Our target is a DUF1311 domain-containing protein from Enterobacterales. The site we are looking at is mostly helical, a patch of small alanines surrounded by charged and polar side chains.

Here is the target: MKKTTLSLLLFAAGHASAAPSLMQAWPSCDIKAQHDAKGETGGSIRDPLQAHISVRVNVLQADISNARKARHLTESQSEQLWRHADRIRKDTDGYVKQQGFLSAAERASYDRELDDITGKLCRAVK

And here is our starting antibody Fv: VH: QITLKESGPTLVKPTQTLTLTCTVSGFSLTSYHVHWIRQPPGKALEWLGVILGNGGTNYNAAFMSRLTITKDNSKNQVVLTMNNMDPVDTATYYCARDEKKKGAFDYWGQGTLVTVSS VL: DIQMTQSPSSLSASVGDRVTITCKASQDISRRLAWYQQKPGKAPKLLIYDASKRHTGVPDRFSGSGYGTDFTFTISSLQPEDIATYFCQQYYSIPLTFGQGTKLEIK

Predicted structure:
């Protein structure tokens, strides 16, 4: 219940497109909306840029799992993408543990990595 | 002791390429990010870009078509290359490192003035 | 890009006066704001980070406050050595951006 509202907000990112769209079925593929995702702080997520990466990873990992279930990805492909996204979460959590925040430069670098994973997913689900 | 020092030409002709070197001491370039920032005379500071500890780069979009930042970790050197220099690029160029726990720039080089004129 | 707008652009005050400089961000930057002092011909010197925290060795007369878009920098009792240009800088998103500065003079 706590995270359902966040997913709905991201899914309703205000695009005036014909239904169904790739981005409505696969929210992580809306790169512009994903770069603007804010996420919530709380618990171990103490930094707003960390929260951004965390929510983006959550959306991407859900899409990867659903693409596997829908047979757009093999088990091996889905595991590789999912684990790569998970390493990005762990890396950004590590920065916050070490230094107390995630820097703008670090966030930008990880957004680019997430874009690469997203590109692979979105090509597979077309 | 942590130091950064910019070196390179102080006079460049229009259309030429500027190459500046930031030599660092007291920390590893694999562990810290190094930024380039410039200040035109009497004007605000402008952030140019950064090279991360892992070698990734991010550039200010206003400069990214003509800007490259590279580094040599073993030589403790970060290199700024800026193509097609113009008189409006006349500025003092700084390299700077952010502080891990603070995030702001508390380690700056002394800066080097680069004049772009015929 | 996040624009940083400082006010005033210049300021003249007497020794012992309280000086206040403001900085406004064009969008929410949380607490990711720093204040710097710059004297002619020198690199900027960090005074305040995280909007309100003094950097090591910075005198108590320097302080900062704010969150989101509106930030304030204060010198509680101006000293002769405080003649400089002061500016804010956001480090919430790239490109990192700076205020245009406030030139502080003593008179």
């Amino acid at each position: 219940m706590k995270k359902t509202t966040l997913s709905l907000l991201l899914f309703a990112a205000g695009h005036a497109s014909a239904a169904p769209s790739l981005m409505q079925a696969w929210p992580s593929c809306d790169i512009k909306a994903q770069h603007d995702a804010k996420g919530e702080t709380g618990g171990s997520i103490r930094d707003p840029l960390q929260a951004h990466i965390s929510v983006r990873v959550n959306v991407l990992q859900a899409d990867i799992s659903n693409a596997r279930k829908a047979r757009h990805l093999t088990e091996s492909q889905s595991e590789q993408l999912w684990r790569h996204a998970d390493r990005i979460r762990k890396d950004t959590d590590g920065y916050v543990k070490q230094q107390g925040f995630l820097s703008a430069a670090e966030r930008a670098s990880y957004d680019r990595e997430l874009d690469d994973i997203t590109g692979k997913l979105c090509r597979a689900v077309k | 002791q942590i130091t950064l020092k910019e070196s390179g030409p102080t006079l460049v002709k229009p259309t030429q390429t500027l190459t500046l070197t930031c030599t660092v001491s007291g920390f590893s370039l694999t562990s810290y990010h190094v930024h380039w920032i410039r200040q035109p005379p009497g004007k605000a500071l402008e952030w140019l870009g950064v090279i991360l500890g892992n070698g990734g780069t991010n550039y200010n979009a206003a400069f990214m078509s003509r800007l490259t930042i590279t580094k040599d970790n073993s030589k403790n050197q970060v290199v700024l290359t800026m193509n097609n220099m113009d008189p409006v690029d006349t500025a003092t160029y700084y390299c700077a490192r952010d502080e891990k726990k603070k995030g702001a720039f508390d380690y700056w080089g002394q800066g080097t003035l680069v004049t772009v004129s015929s | 890009d996040i624009q940083m707008t400082q006010s005033p652009s210049s300021l003249s005050a007497s020794v012992g006066d309280r000086v206040t400089i403001t900085c406004k961000a064009s969008q929410d930057i949380s607490r990711r704001l720093a204040w710097y002092q710059q004297k002619p011909g020198k690199a900027p010197k960090l005074l305040i980070y995280d909007a309100s925290k003094r950097h090591t060795g910075v005198p108590d007369r320097f302080s900062g406050s704010g969150y989101g878009t509106d930030f304030t920098f204060t010198i509680s009792s101006l000293q002769p050595e405080d003649i400089a240009t002061y500016f804010c800088q956001q480090y919430y998103s790239i490109p990192l951006t700076f205020g245009q500065g406030t030139k502080l003079e003593i008179k």

Every structure and binding outcome here is predicted from modeled complexes, not measured. Binder residues carry H: or L: for heavy or light chain, numbered sequentially along each; target residues have no prefix. Each variant is built on the best design so far, the template.

## Variant 1

We begin with H:histidine 33 to leucine, L:arginine 32 to asparagine, L:tyrosine 91 to phenylalanine and L:leucine 96 to isoleucine. H:His33 hydrogen-bonds to Glu106. L:Arg32 pairs with Asp47, rests on Phe101 and bonds to Leu102's backbone. The other two graze Ala104.

In predicted binding, this is a large step backward. No reliable pose emerges, but removing two polar anchors is a plausible cause.

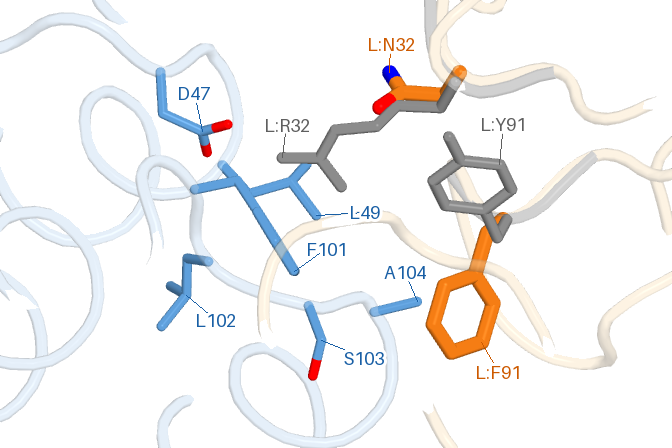
L:arginine 32 to asparagine and L:tyrosine 91 to phenylalanine, overlaid on the template's pose near Asp47, Phe101 and Ala104, with old side chains gray, new ones orange and target residues blue. Dashes in these pictures mark polar contacts in a single prediction; some don't hold up in repeat predictions, and the text doesn't count them.

## Variant 2

Now take L:serine 30 to tyrosine and L:isoleucine 94 to leucine. The serine brushes Pro48; the isoleucine, in CDR-L3, lies against Ala104 and Ala108.

This binder is predicted to outbind the template, and replaces it. L:Tyr30 rests against Pro48, a pairing aromatic rings often favor, while L:Leu94 adds Ala105. Either could help by burying nonpolar surface.

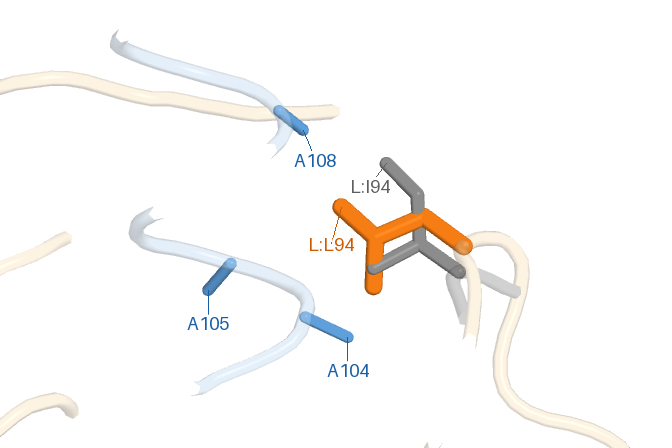
L:isoleucine 94 to leucine, beside Ala104, Ala105 and Ala108.

## Variant 3

We try L:leucine 94 to methionine, on those three alanines, and L:leucine 96 to valine, at the edge of Ala104.

Modeled binding deteriorates sharply. Methionine keeps the alanine contacts, but valine loses touch, and H:Asn58 loses its hydrogen bond to Arg112. A more flexible side chain and a shortened neighbor may loosen the fit.

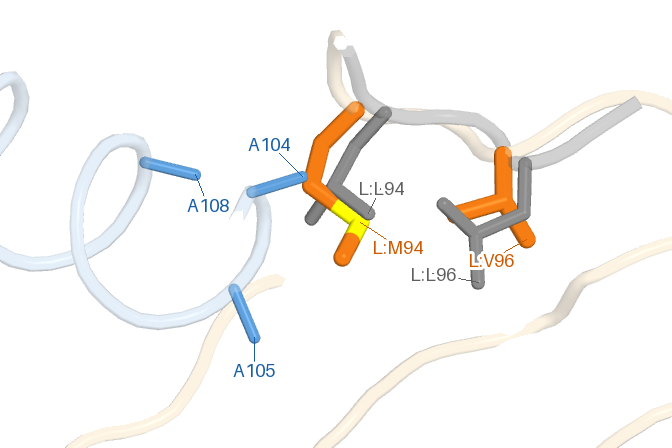
L:leucine 94 to methionine and L:leucine 96 to valine, with Ala104, Ala105 and Ala108.

## Variant 4

In CDR-H2 we have H:glycine 56 to aspartate and H:asparagine 58 to phenylalanine. The glycine makes no lasting contact; the asparagine hydrogen-bonds to Arg112 and Ala105's backbone.

In computed binding, the pair is an improvement, and we keep both mutations. H:Asp56 hydrogen-bonds to Ser109, and H:Phe58 spreads across Ala108, Ser109 and Arg112. Together they apparently outweigh the asparagine's lost bonds.

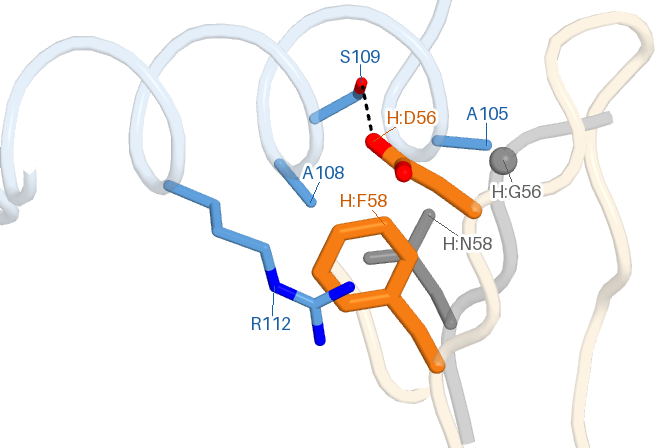
H:asparagine 58 to phenylalanine and H:glycine 56 to aspartate, with Ala108, Ser109 and Arg112.

## Variant 5

Next come H:aspartate 98 to glutamate, H:glutamate 99 to aspartate, L:arginine 31 to asparagine and L:serine 93 to aspartate. H:Glu99 skims Phe101 and L:Ser93 skims Ala104; the others have no stable partner.

This binder is expected to outbind the template, so all four carry forward. L:Asp93 forms a salt bridge with Arg107, and the longer H:Glu98 hydrogen-bonds to Ser103, though it approaches the similarly negative Glu106. These new bonds are the likeliest explanation, since the other two positions gain no contacts.

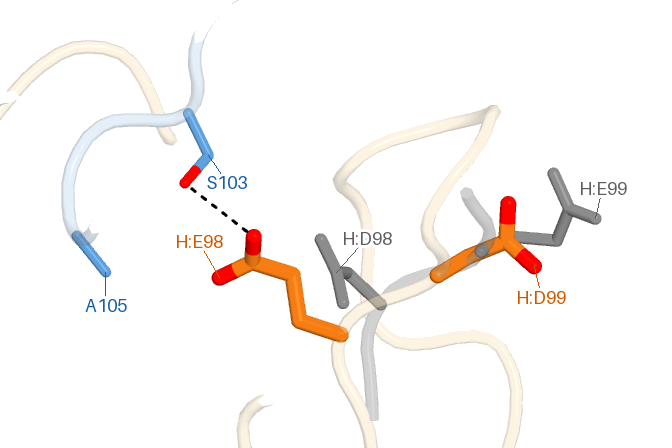
H:aspartate 98 to glutamate and H:glutamate 99 to aspartate, with Ser103 and Ala105.

## Variant 6

Consider H:leucine 52 to isoleucine, H:threonine 57 to arginine, L:tyrosine 30 to aspartate and L:leucine 94 to tyrosine. In the current template, these residues meet Ala105, Arg112, Pro48 and Ala104, respectively.

Predicted binding deteriorates greatly. L:Asp30 brings negative charge near Asp47. L:Tyr94 covers all three alanines, but H:His33 loses Glu106 and H:Val50 loses Ala105. Repulsion and crowding could both contribute.

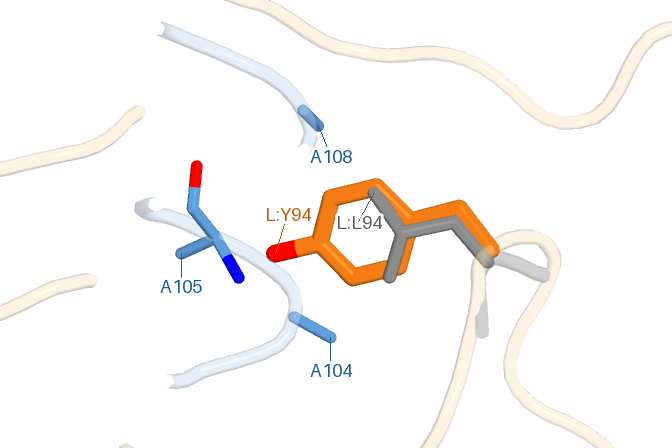
L:leucine 94 to tyrosine, beside Ala104, Ala105 and Ala108.

## Variant 7

Here we pair L:aspartate 28 to tryptophan with L:leucine 94 to lysine. The aspartate just reaches Lys38; the leucine sits on Ala104.

In modeled binding, this is a step backward. Tryptophan finds no lasting partner, and lysine shifts to Ala108. Alanines offer nothing to balance its charge, which may explain the loss.

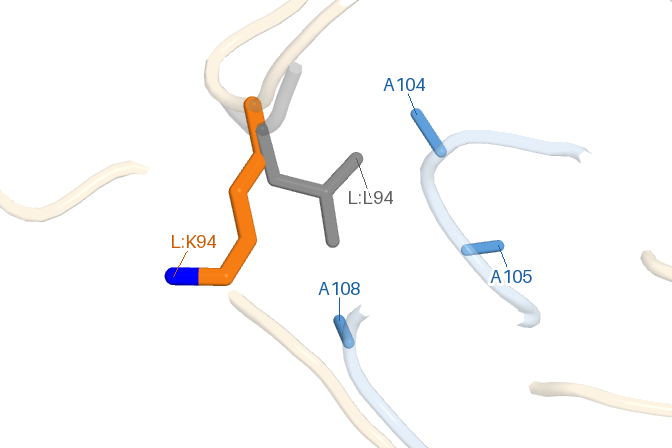
L:leucine 94 to lysine, beside Ala104, Ala105 and Ala108.

## Variant 8

Now we have H:leucine 52 to tyrosine and H:lysine 100 to tyrosine. The leucine rests on Ala105; the lysine grazes Gln99 and Phe101.

This binder is predicted to underperform the template by a wide margin. H:Tyr52 bonds to Ala105's backbone and leans on Ser109, but H:Asp56 and H:Phe58 lose Ser109, and H:Val50 loses Ala105. The ring seems to displace its neighbors.

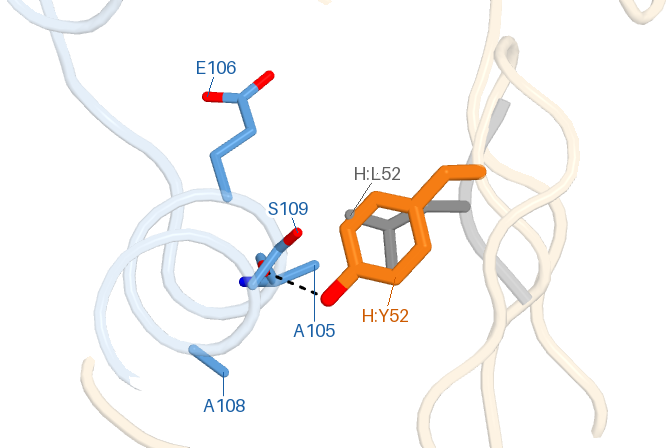
H:leucine 52 to tyrosine, with Ala105, Glu106 and Ser109.

## Variant 9

Take H:phenylalanine 58 to leucine and H:lysine 100 to arginine. The ring spans Ala108, Ser109 and Arg112, while the lysine only brushes the target.

Computed binding persists about unchanged, and the template stays. Leucine gives up Arg112 and H:Val50 loses Ala105, but H:Arg100 hydrogen-bonds to Gln99 and forms a salt bridge with Glu106. Gains and losses may cancel.

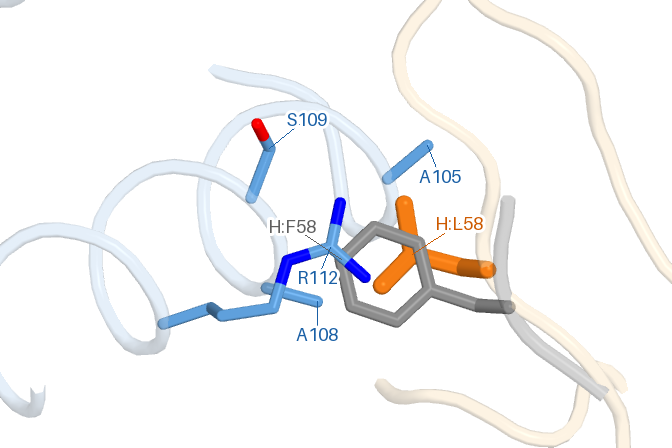
H:phenylalanine 58 to leucine, with Ala108, Ser109 and Arg112.

## Variant 10

We combine H:threonine 57 to serine with L:leucine 94 to tyrosine. The threonine's backbone bonds to Arg112, and the leucine touches Ala104.

In predicted binding, this is a major step backward. Serine keeps the backbone bond, so suspicion falls on tyrosine. It covers the alanines and bonds to Ala105's backbone, while H:Val50 loses Ala105 and H:His33 no longer presses against Glu106. Its bulk may disturb the heavy chain's seating.

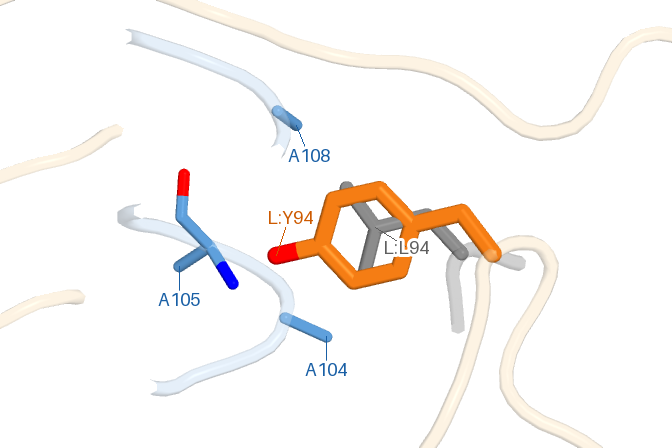
L:leucine 94 to tyrosine, with Ala104, Ala105 and Ala108.

## Variant 11

Next are H:aspartate 56 to serine and H:phenylalanine 58 to valine. Both original residues engage Ser109, and the ring also reaches Ala108 and Arg112.

This binder is expected to underperform the template. Serine loses the hydrogen bond and valine misses Arg112, so both are probably too short.

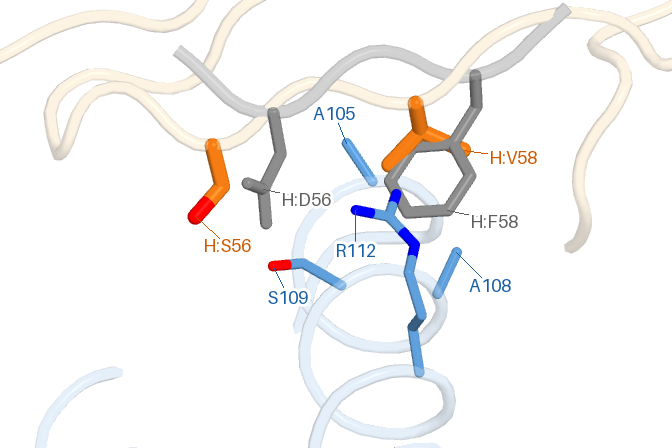
H:phenylalanine 58 to valine and H:aspartate 56 to serine, with Ala108, Ser109 and Arg112.

## Variant 12

We try H:leucine 52 to isoleucine and L:tyrosine 91 to proline. The leucine lies on Ala105; the tyrosine hardly meets Ala104.

Modeled binding holds roughly steady, so we keep the template. Both new residues touch only lightly. L:Arg32 trades its Asp47 bridge for contact with Phe101, and H:Glu98 no longer crowds Glu106's charge, shifts that may offset one another.

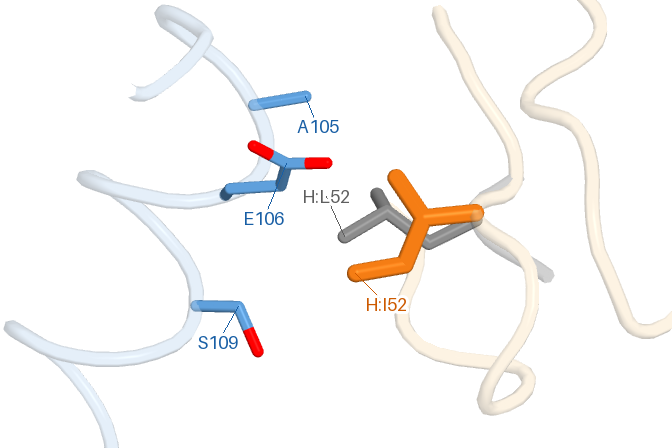
H:leucine 52 to isoleucine, with Ala105, Glu106 and Ser109.

## Variant 13

Consider H:leucine 52 to arginine, again at Ala105, and H:glycine 103 to leucine, where CDR-H3 skims Phe101.

In computed binding, this is a step backward. Arginine hydrogen-bonds to Tyr95 and Ser109, and leucine settles against Phe101 and Ser103, though L:Tyr92 loses Pro48. With so much gained, the contacts don't readily explain the decline.

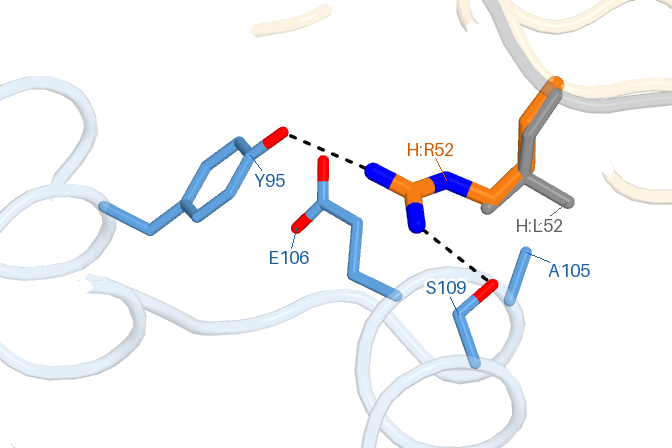
H:leucine 52 to arginine, with Tyr95, Ala105, Glu106 and Ser109.

## Variant 14

Now take H:phenylalanine 58 to lysine, H:lysine 101 to tyrosine, L:arginine 32 to threonine and L:leucine 94 to methionine. In that order, the originals cover the helix around Ser109, bond to Gln98's backbone, pair with Asp47 and touch Ala104.

This binder is predicted to underperform the template severely. Its placement is uncertain, so we can only suspect that too many anchors change together.

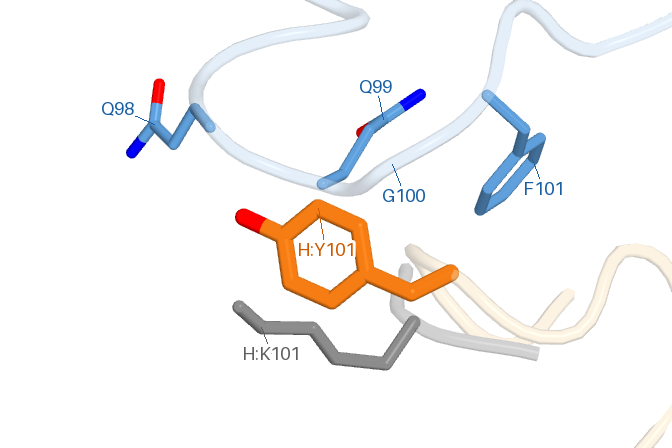
H:lysine 101 to tyrosine, overlaid on the template's pose near Gln98, Gln99 and Phe101.

## What this target wants

Our best design is variant 5, which includes the mutations of variants 2 and 4 and is predicted to bind far better than the start.

Here is its sequence: VH: QITLKESGPTLVKPTQTLTLTCTVSGFSLTSYHVHWIRQPPGKALEWLGVILGNGDTFYNAAFMSRLTITKDNSKNQVVLTMNNMDPVDTATYYCAREDKKKGAFDYWGQGTLVTVSS VL: DIQMTQSPSSLSASVGDRVTITCKASQDIYNRLAWYQQKPGKAPKLLIYDASKRHTGVPDRFSGSGYGTDFTFTISSLQPEDIATYFCQQYYDLPLTFGQGTKLEIK

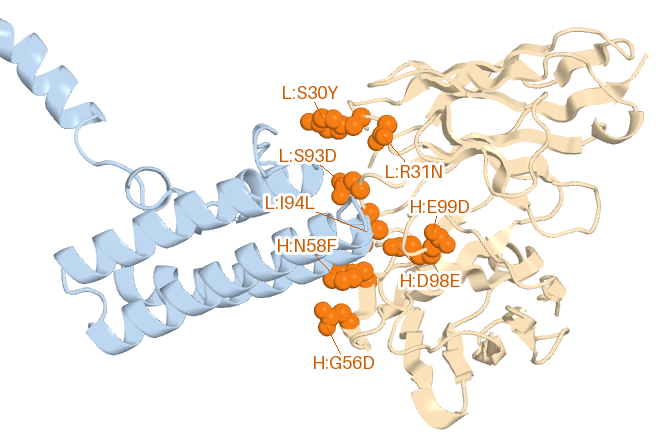
The whole final complex, with the target pale blue, the binder pale orange and side chains differing from the start as orange spheres.

The predictions favor modest hydrophobic side chains against Ala104 and Ala105: H:Val50, H:Leu52 and L:Leu94. They favor rings farther out, with H:Phe58 reaching Arg112, and L:Tyr30 and L:Tyr92 on Pro48.

Around these, they favor matched polar partners: H:His33 with Glu106, H:Asp56 with Ser109, H:Glu98 with Ser103, H:Lys101 with Gln98's backbone, L:Arg32 with Asp47 and L:Asp93 with Arg107.

They argue against tyrosine, methionine or lysine at L:94, tyrosine or arginine at H:52, shortening H:56 and H:58 together, and negative charge beside Asp47. Because the mutations always come in groups, each single preference is an inference. Still, the pattern recurs: a larger side chain's extra contacts often fail to pay when its neighbors lose theirs.